A proline flanked by histidine and alanine marked one loop of the site, which lay on bacterial D,D-heptose 1,7-bisphosphate phosphatase and also included further prolines, leucines and a rim of charged residues. The starting design was a helical minibinder of 63 residues. All structures and outcomes described here were computed, and none was measured.

Target sequence: MVLGDGVGRRAVFVDRDGTINVEKDYLYRIEDFEFIPGAPEAIRLLNEAGFLVVVVTNQSGVARGYYTEEDVESLHRHIDAELAKTGARVDAWRYCPHHPAGRGSYSLPCRCRKPLPGMLLDAARRHTIDLAASVMIGDKLADVEAGIAAGCRTILVRSGYGAAEEARVSPGTTVCDDLLAAVLSLVGQRDEV

Starting binder sequence: MTLDELFDKLLAEIYKKYRADHAKLAAESGGKLTPFEIDQIMDDVFHDNVVGAIAKVREAAKQ

Backbone model:
């Protein structure tokens, strides 16, 4: 099979807390992790539809010293293992460990903390992603604004903080109840309105 | 100045003001606000300032 040249991949960038998992403020412990209902199925549907699935998450608890980068990465490995049980996978994990109120080098200015688009832009360079054909999904205004800044389409989910954020998102952002609803709308689209 | 230099300058200013305002709010609260509540207030301000900086850079790019 001759592969096409120079065509970027479509991706779905997904927030973690409040979108994939129940929001638990500074979540890092595996025993506290809980999927939002339908999240593993949503991810599997994206995999089957040929989207790269890229998680992009602000993890200011690292900057604050509540947990370490190793804790974040360990939790992500746990999530990978749980998703694999249902045939789902995350293709890349990106997190921002910085915060202006953090300690040491974690308090330095960065371009990765949402609403800055750095995690999305970096993933696009690393994975040859066509951002204009890609979508950012999250439960906070920072997720939507990071997606807009990266040139993606955007979806706000009402899970997590999303219901409280709904009034503030731009008119160009689609609002769905949760990740599964958002994904069903994406994979079910056939030139819909 | 380049667009990257403009953005870096704006971001540095946002960080400096954030730290000053965060420290002031924490001191003035006298324990009436939890660390989490202070963070939530300041993160909303930080978010708005960063979005504003992105918008300024975009407007400068059109000139």
């Amino acid at each position: 099979m001759v592969l096409g040249d120079g065509v970027g991949r479509r991706a779905v960038f997904v927030d973690r807390d409040g979108t994939i998992n129940v929001e638990k403020d500074y979540l890092y412990r595996i025993e506290d992790f809980e999927f939002i209902p339908g999240a593993p199925e949503a991810i599997r549907l994206l995999n089957e539809a040929g989207f790269l699935v890229v998680v992009v998450t602000n993890q200011s608890g690292v900057a604050r010293g509540y947990y370490t980068e190793e804790d974040v990465e360990s939790l992500h490995r746990h999530i990978d293992a749980e998703l694999a049980k249902t045939g789902a996978r995350v293709d890349a994990w990106r997190y921002c460990p910085h915060h202006p109120a953090g300690r040491g080098s974690y308090s330095l200015p960065c371009r990765c903390r949402k609403p800055l688009p750095g995690m999305l832009l970096d993933a696009a360079r690393r994975h040859t992603i066509d951002l204009a054909a890609s979508v950012m999904i999250g439960d906070k205004l920072a997720d939507v604004e990071a997606g807009i800044a990266a040139g993606c389409r955007t979806i706000l989910v009402r899970s997590g903080y999303g219901a409280a954020e709904e009034a503030r998102v731009s008119p160009g952002t689609t609002v769905c109840d949760d990740l599964l609803a958002a994904v069903l709308s994406l994979v079910g689209q056939r030139d819909e309105v | 100045m380049t667009l990257d230099e403009l953005f870096d300058k704006l971001l540095a200013e946002i960080y400096k003001k954030y730290r000053a305002d965060h420290a002031k709010l924490a001191a003035e609260s006298g324990g009436k606000l939890t660390p989490f509540e202070i963070d939530q207030i300041m993160d909303d301000v930080f978010h708005d300032n960063v979005v504003g900086a992105i918008a300024k850079v975009r407007e400068a790019a059109k000139q």

Helix 1 of the binder ran along target loop residues P100, L108, P109 and R111. Helix 2 extended from the target's Y26 and R64 across P115 and L116 to A149. All substitutions were in the binder, and each variant was compared with the parent, the best design up to that point.

H22F, in helix 1, was predicted to be very harmful. The histidine had only grazed target A101, yet with phenylalanine the binder could not be placed reliably. So slight a contact did not explain the size of the loss.

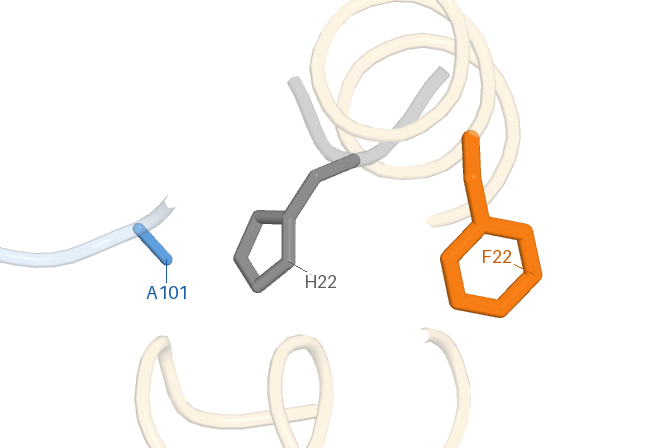
H22F beside target A101, with the variant overlaid on the parent's pose, the old side chain in gray, the new in orange and the target in blue. Each close-up shows one of several predicted models, with close polar atoms joined by dashes; the discussion ignores those that don't recur across predictions.

H47T, in helix 2, raised predicted affinity greatly and was carried forward. Threonine kept the histidine's contacts with target P115, L141 and A142 but no longer reached E145, suggesting that a smaller side chain fitted this patch better. Elsewhere, binder D43 gained a salt bridge to target R64, and binder D4 lost its bridge to target R111.

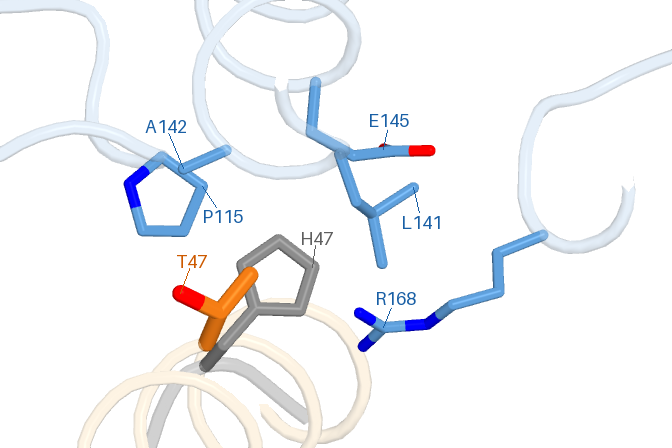
H47T with target P115, L141, A142 and E145.

Y15N was predicted to bind worse. The tyrosine had lain against target P100, L108 and P109, whereas asparagine reached only P100. A short polar side chain probably left much of this nonpolar loop surface uncovered.

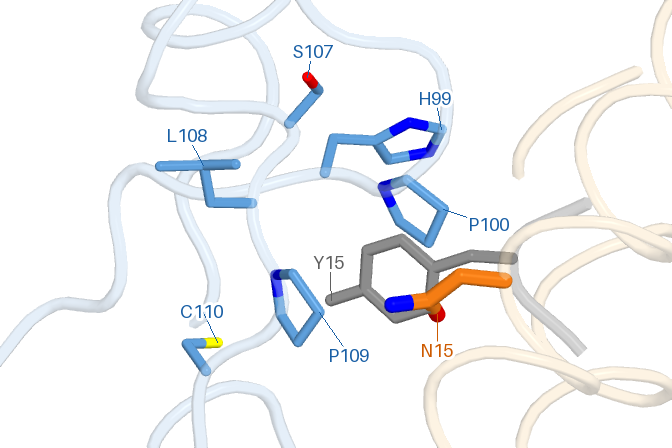
Y15N with target P100, L108 and P109.

Y18N, one turn further along helix 1, left predicted affinity essentially unchanged, and the parent was retained. Asparagine gave up the contact with target H99 but stayed against P100, so the ring appeared dispensable here.

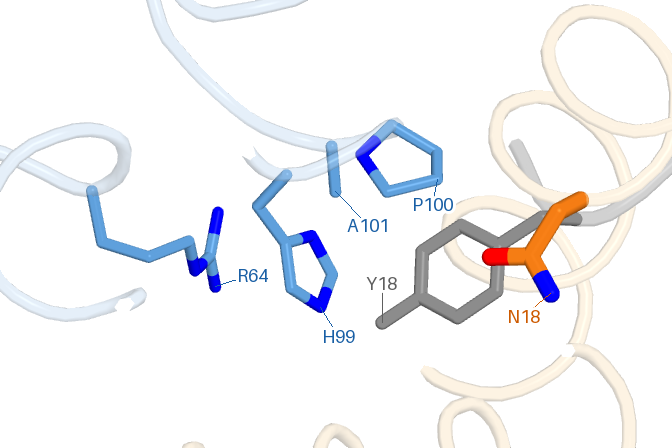
Y18N with target H99, P100 and A101.

F36Y/D39P/D44E, in helix 2, was disfavored by the calculation. Y36 touched target Y26 but no longer D25. P39 lost the aspartate's hydrogen bond to target Y26 and salt bridge to R64, while E44 lost the bridge to target R168 and remained near the like-charged E165. Proline may also have strained the helix, but the individual effects were not separated.

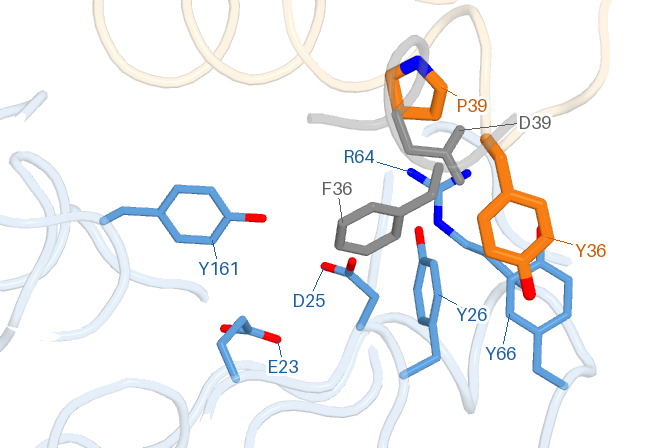
F36Y and D39P with target D25, Y26 and R64.

T47I lowered predicted affinity. Isoleucine met the same target residues as threonine, P115, L141 and A142, although binder D43 lost its salt bridge to target R64. Together with the result for histidine, this suggested that the position suited a small, somewhat polar residue.

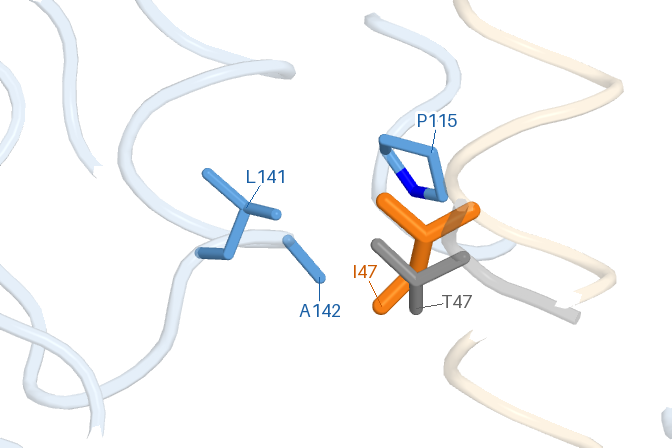
T47I with target P115, L141 and A142.

D8E/Y15I was predicted to bind far worse. E8 preserved the salt bridge to target R111, but I15 kept only target P109, losing P100 and L108, and binder L11 also lost target P109. Removal of the ring was the likelier cause, in keeping with Y15N, though neither substitution was tested alone.

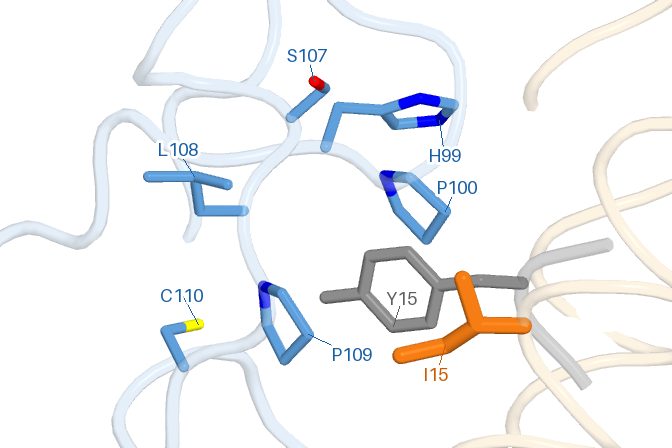
Y15I with target P100, L108 and P109.

With V51E, in helix 2, predicted affinity decreased. Valine had rested against target P115 and E145. Glutamate lost the proline and brought a negative charge close to E145, which probably repelled it. Binder D43 also lost its polar links to target R64 and H99.

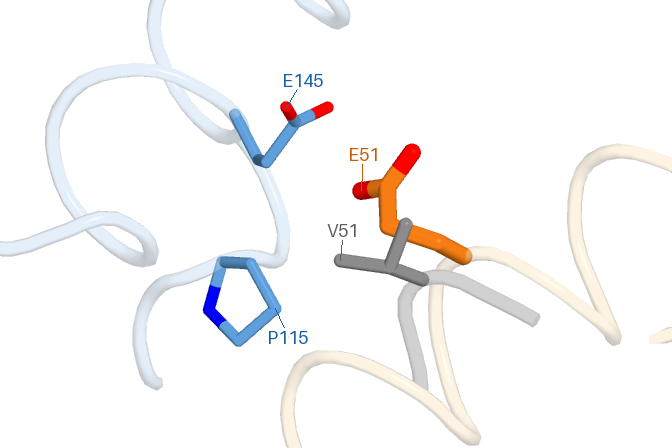
V51E with target P115 and E145.

Y18N/I54M was favored by the calculation and became the parent. N18 again kept target P100 and lost H99. Near the end of helix 2, isoleucine had touched only target L116, whereas methionine spanned P115, L116 and A149. Because Y18N alone had been neutral in the same parent, the gain most likely came from the longer, flexible methionine.

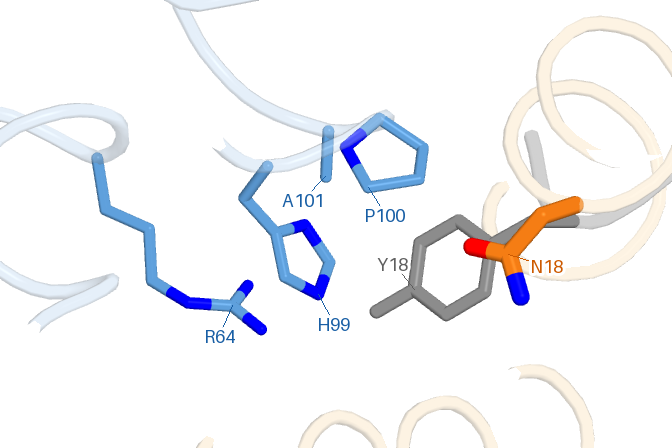
Y18N with target R64, H99, P100 and A101.

D8S/D48Q was predicted to be harmless but brought no gain, and it was not kept. Serine replaced the salt bridge to target R111 with a hydrogen bond, and glutamine only brushed target R168, with which the aspartate had paired. Neither bridge seemed essential, perhaps because charge pairs at a rim compete with water.

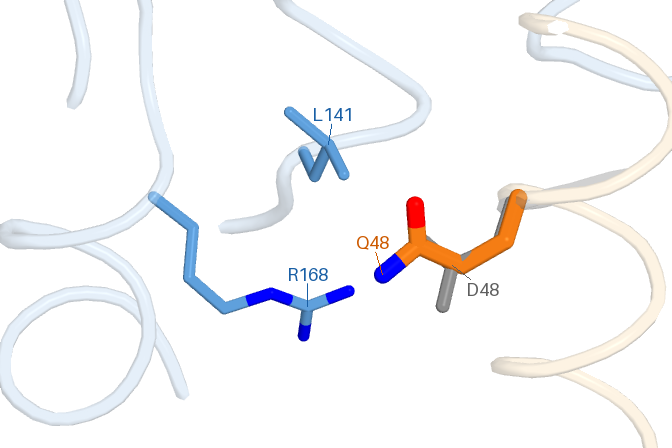
D48Q with target L141 and R168.

For N18I/D39L/D44Q, predicted affinity was much lower. The binder adopted a different pose, in which none of the new side chains held a steady contact. Position 18 lost target P100, position 39 lost target Y26 and R64, and position 44 lost target R168. The acids may have helped to orient helix 2, but no single substitution could be blamed.

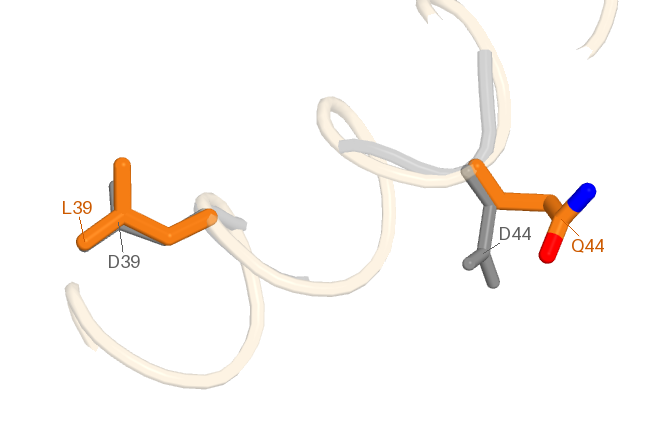
D39L and D44Q, with the parent overlaid on the new pose and no target residue near enough to be drawn.

L11A, in helix 1, made little difference to predicted affinity and was not adopted. Leucine had leaned on target P109 and L116, which alanine only skimmed, along with C110. New contacts nearby may have compensated, including binder F7 with target P117 and a salt bridge from binder D4 to target R125.

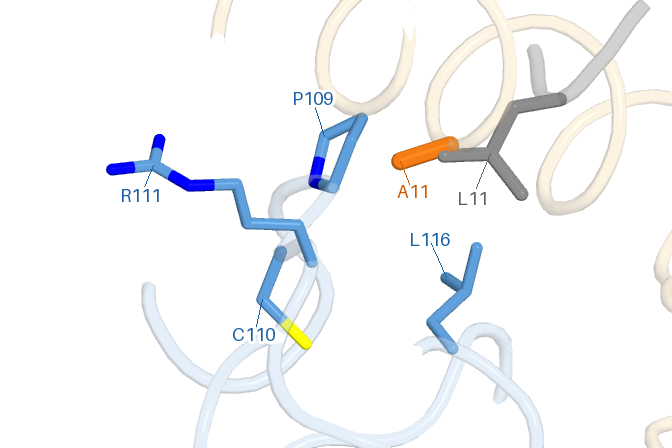
L11A with target P109, C110 and L116.

F7L/Y15W/K56E was predicted to be helpful, and all three substitutions were carried forward. Tryptophan kept the tyrosine's contacts with target P100, L108 and P109, extended to C110 and L116, and hydrogen-bonded to the backbone of S107 and L108. L7 retained target R111 but lost L116, and position 56 had no lasting contact before or after. The indole, with its broad face and NH donor, was the most plausible source of the gain, although it was not tested alone.

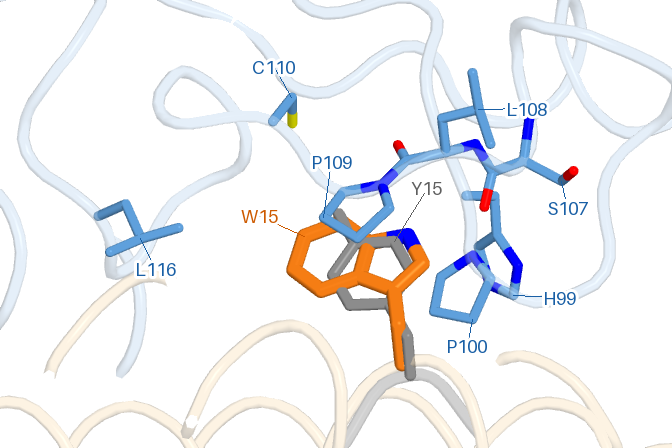
Y15W with target P100, S107, L108, P109, C110 and L116.

L7E/W15M/H22Y decreased predicted affinity sharply. E7 added a salt bridge to target R111, and Y22 reached beyond target A101 to touch H99 and hydrogen-bond to R64. M15, however, kept only target P100 and lost the backbone hydrogen bonds. The outcome resembled both the earlier ring removals at position 15 and H22F, so either site could have contributed.

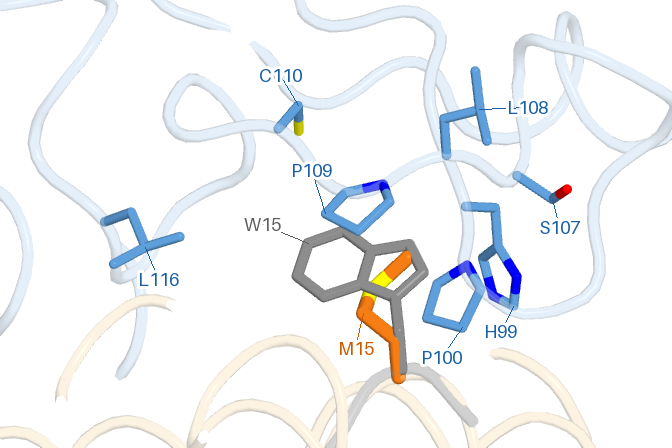
W15M with target P100, S107, L108, P109, C110 and L116.

D39E/M54F was predicted to bind about as well as the parent, which remained in place. Glutamate preserved the hydrogen bond to target Y26 and the salt bridge to R64, adding a hydrogen bond to S60 and contact with H99. Phenylalanine covered target P115, L116 and A149, as methionine had. Each apparently performed the same role as the residue it replaced.

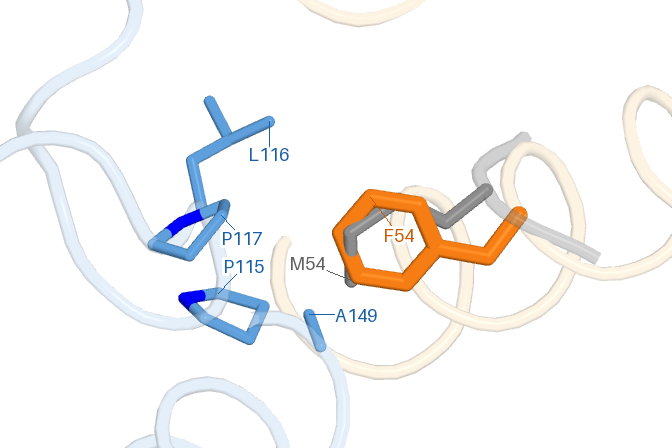
M54F with target P115, L116, P117 and A149.

V51M was neutral in the calculation and was not retained. Methionine exchanged target P115 for L141 and stayed against E145. Since V51E had also lost the proline, its penalty more probably reflected charge than that missing contact.

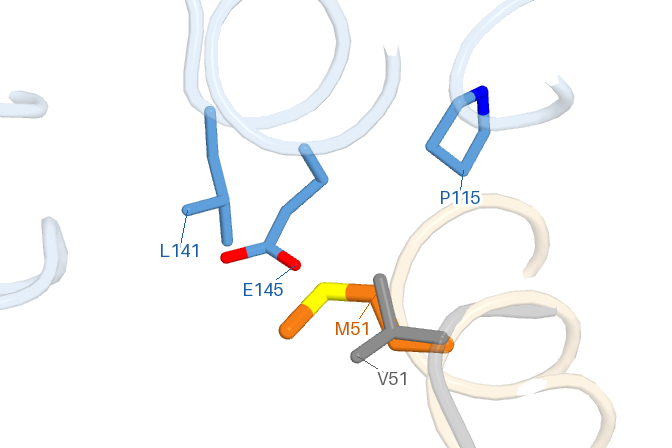
V51M with target P115, L141 and E145.

The best design overall carried F7L/Y15W/Y18N/H47T/I54M/K56E. It was predicted to bind far better than the starting design, and its interface was modelled with confidence.

Final binder sequence: MTLDELLDKLLAEIWKKNRADHAKLAAESGGKLTPFEIDQIMDDVFTDNVVGAMAEVREAAKQ

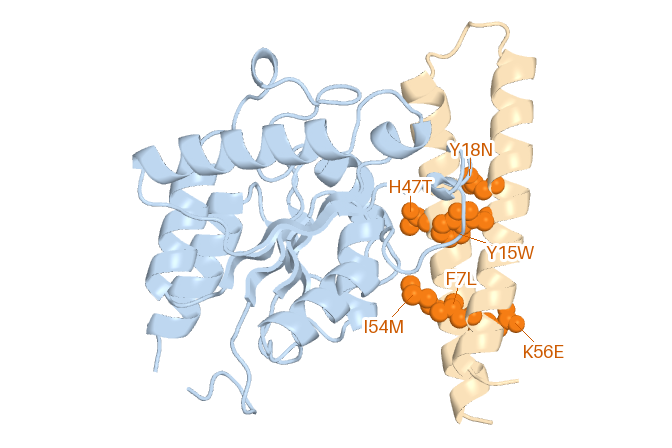
The final complex, with the target in pale blue, the binder in pale orange and side chains that differ from the start as orange spheres.

Taken together, the predictions favored a large aromatic residue at binder position 15, with tryptophan in the best design, covering target P100, L108 and P109. On helix 2 they favored a small threonine at 47 against target P115, L141 and A142, and a large nonpolar residue at 54, methionine or phenylalanine, across target P115, L116 and A149. Position 51 accepted valine or methionine. Position 39 accepted either acid as a partner for target Y26 and R64, although it was varied only in combination. The ring at 18, the leucine at 11 and the acids at 8 and 48 were dispensable.

The predictions disfavored histidine or isoleucine at 47, an acid at 51 beside target E145, and phenylalanine at 22. They also went against every variant that lacked a ring at 15, and against both combinations that removed the acid at 39 while altering position 44.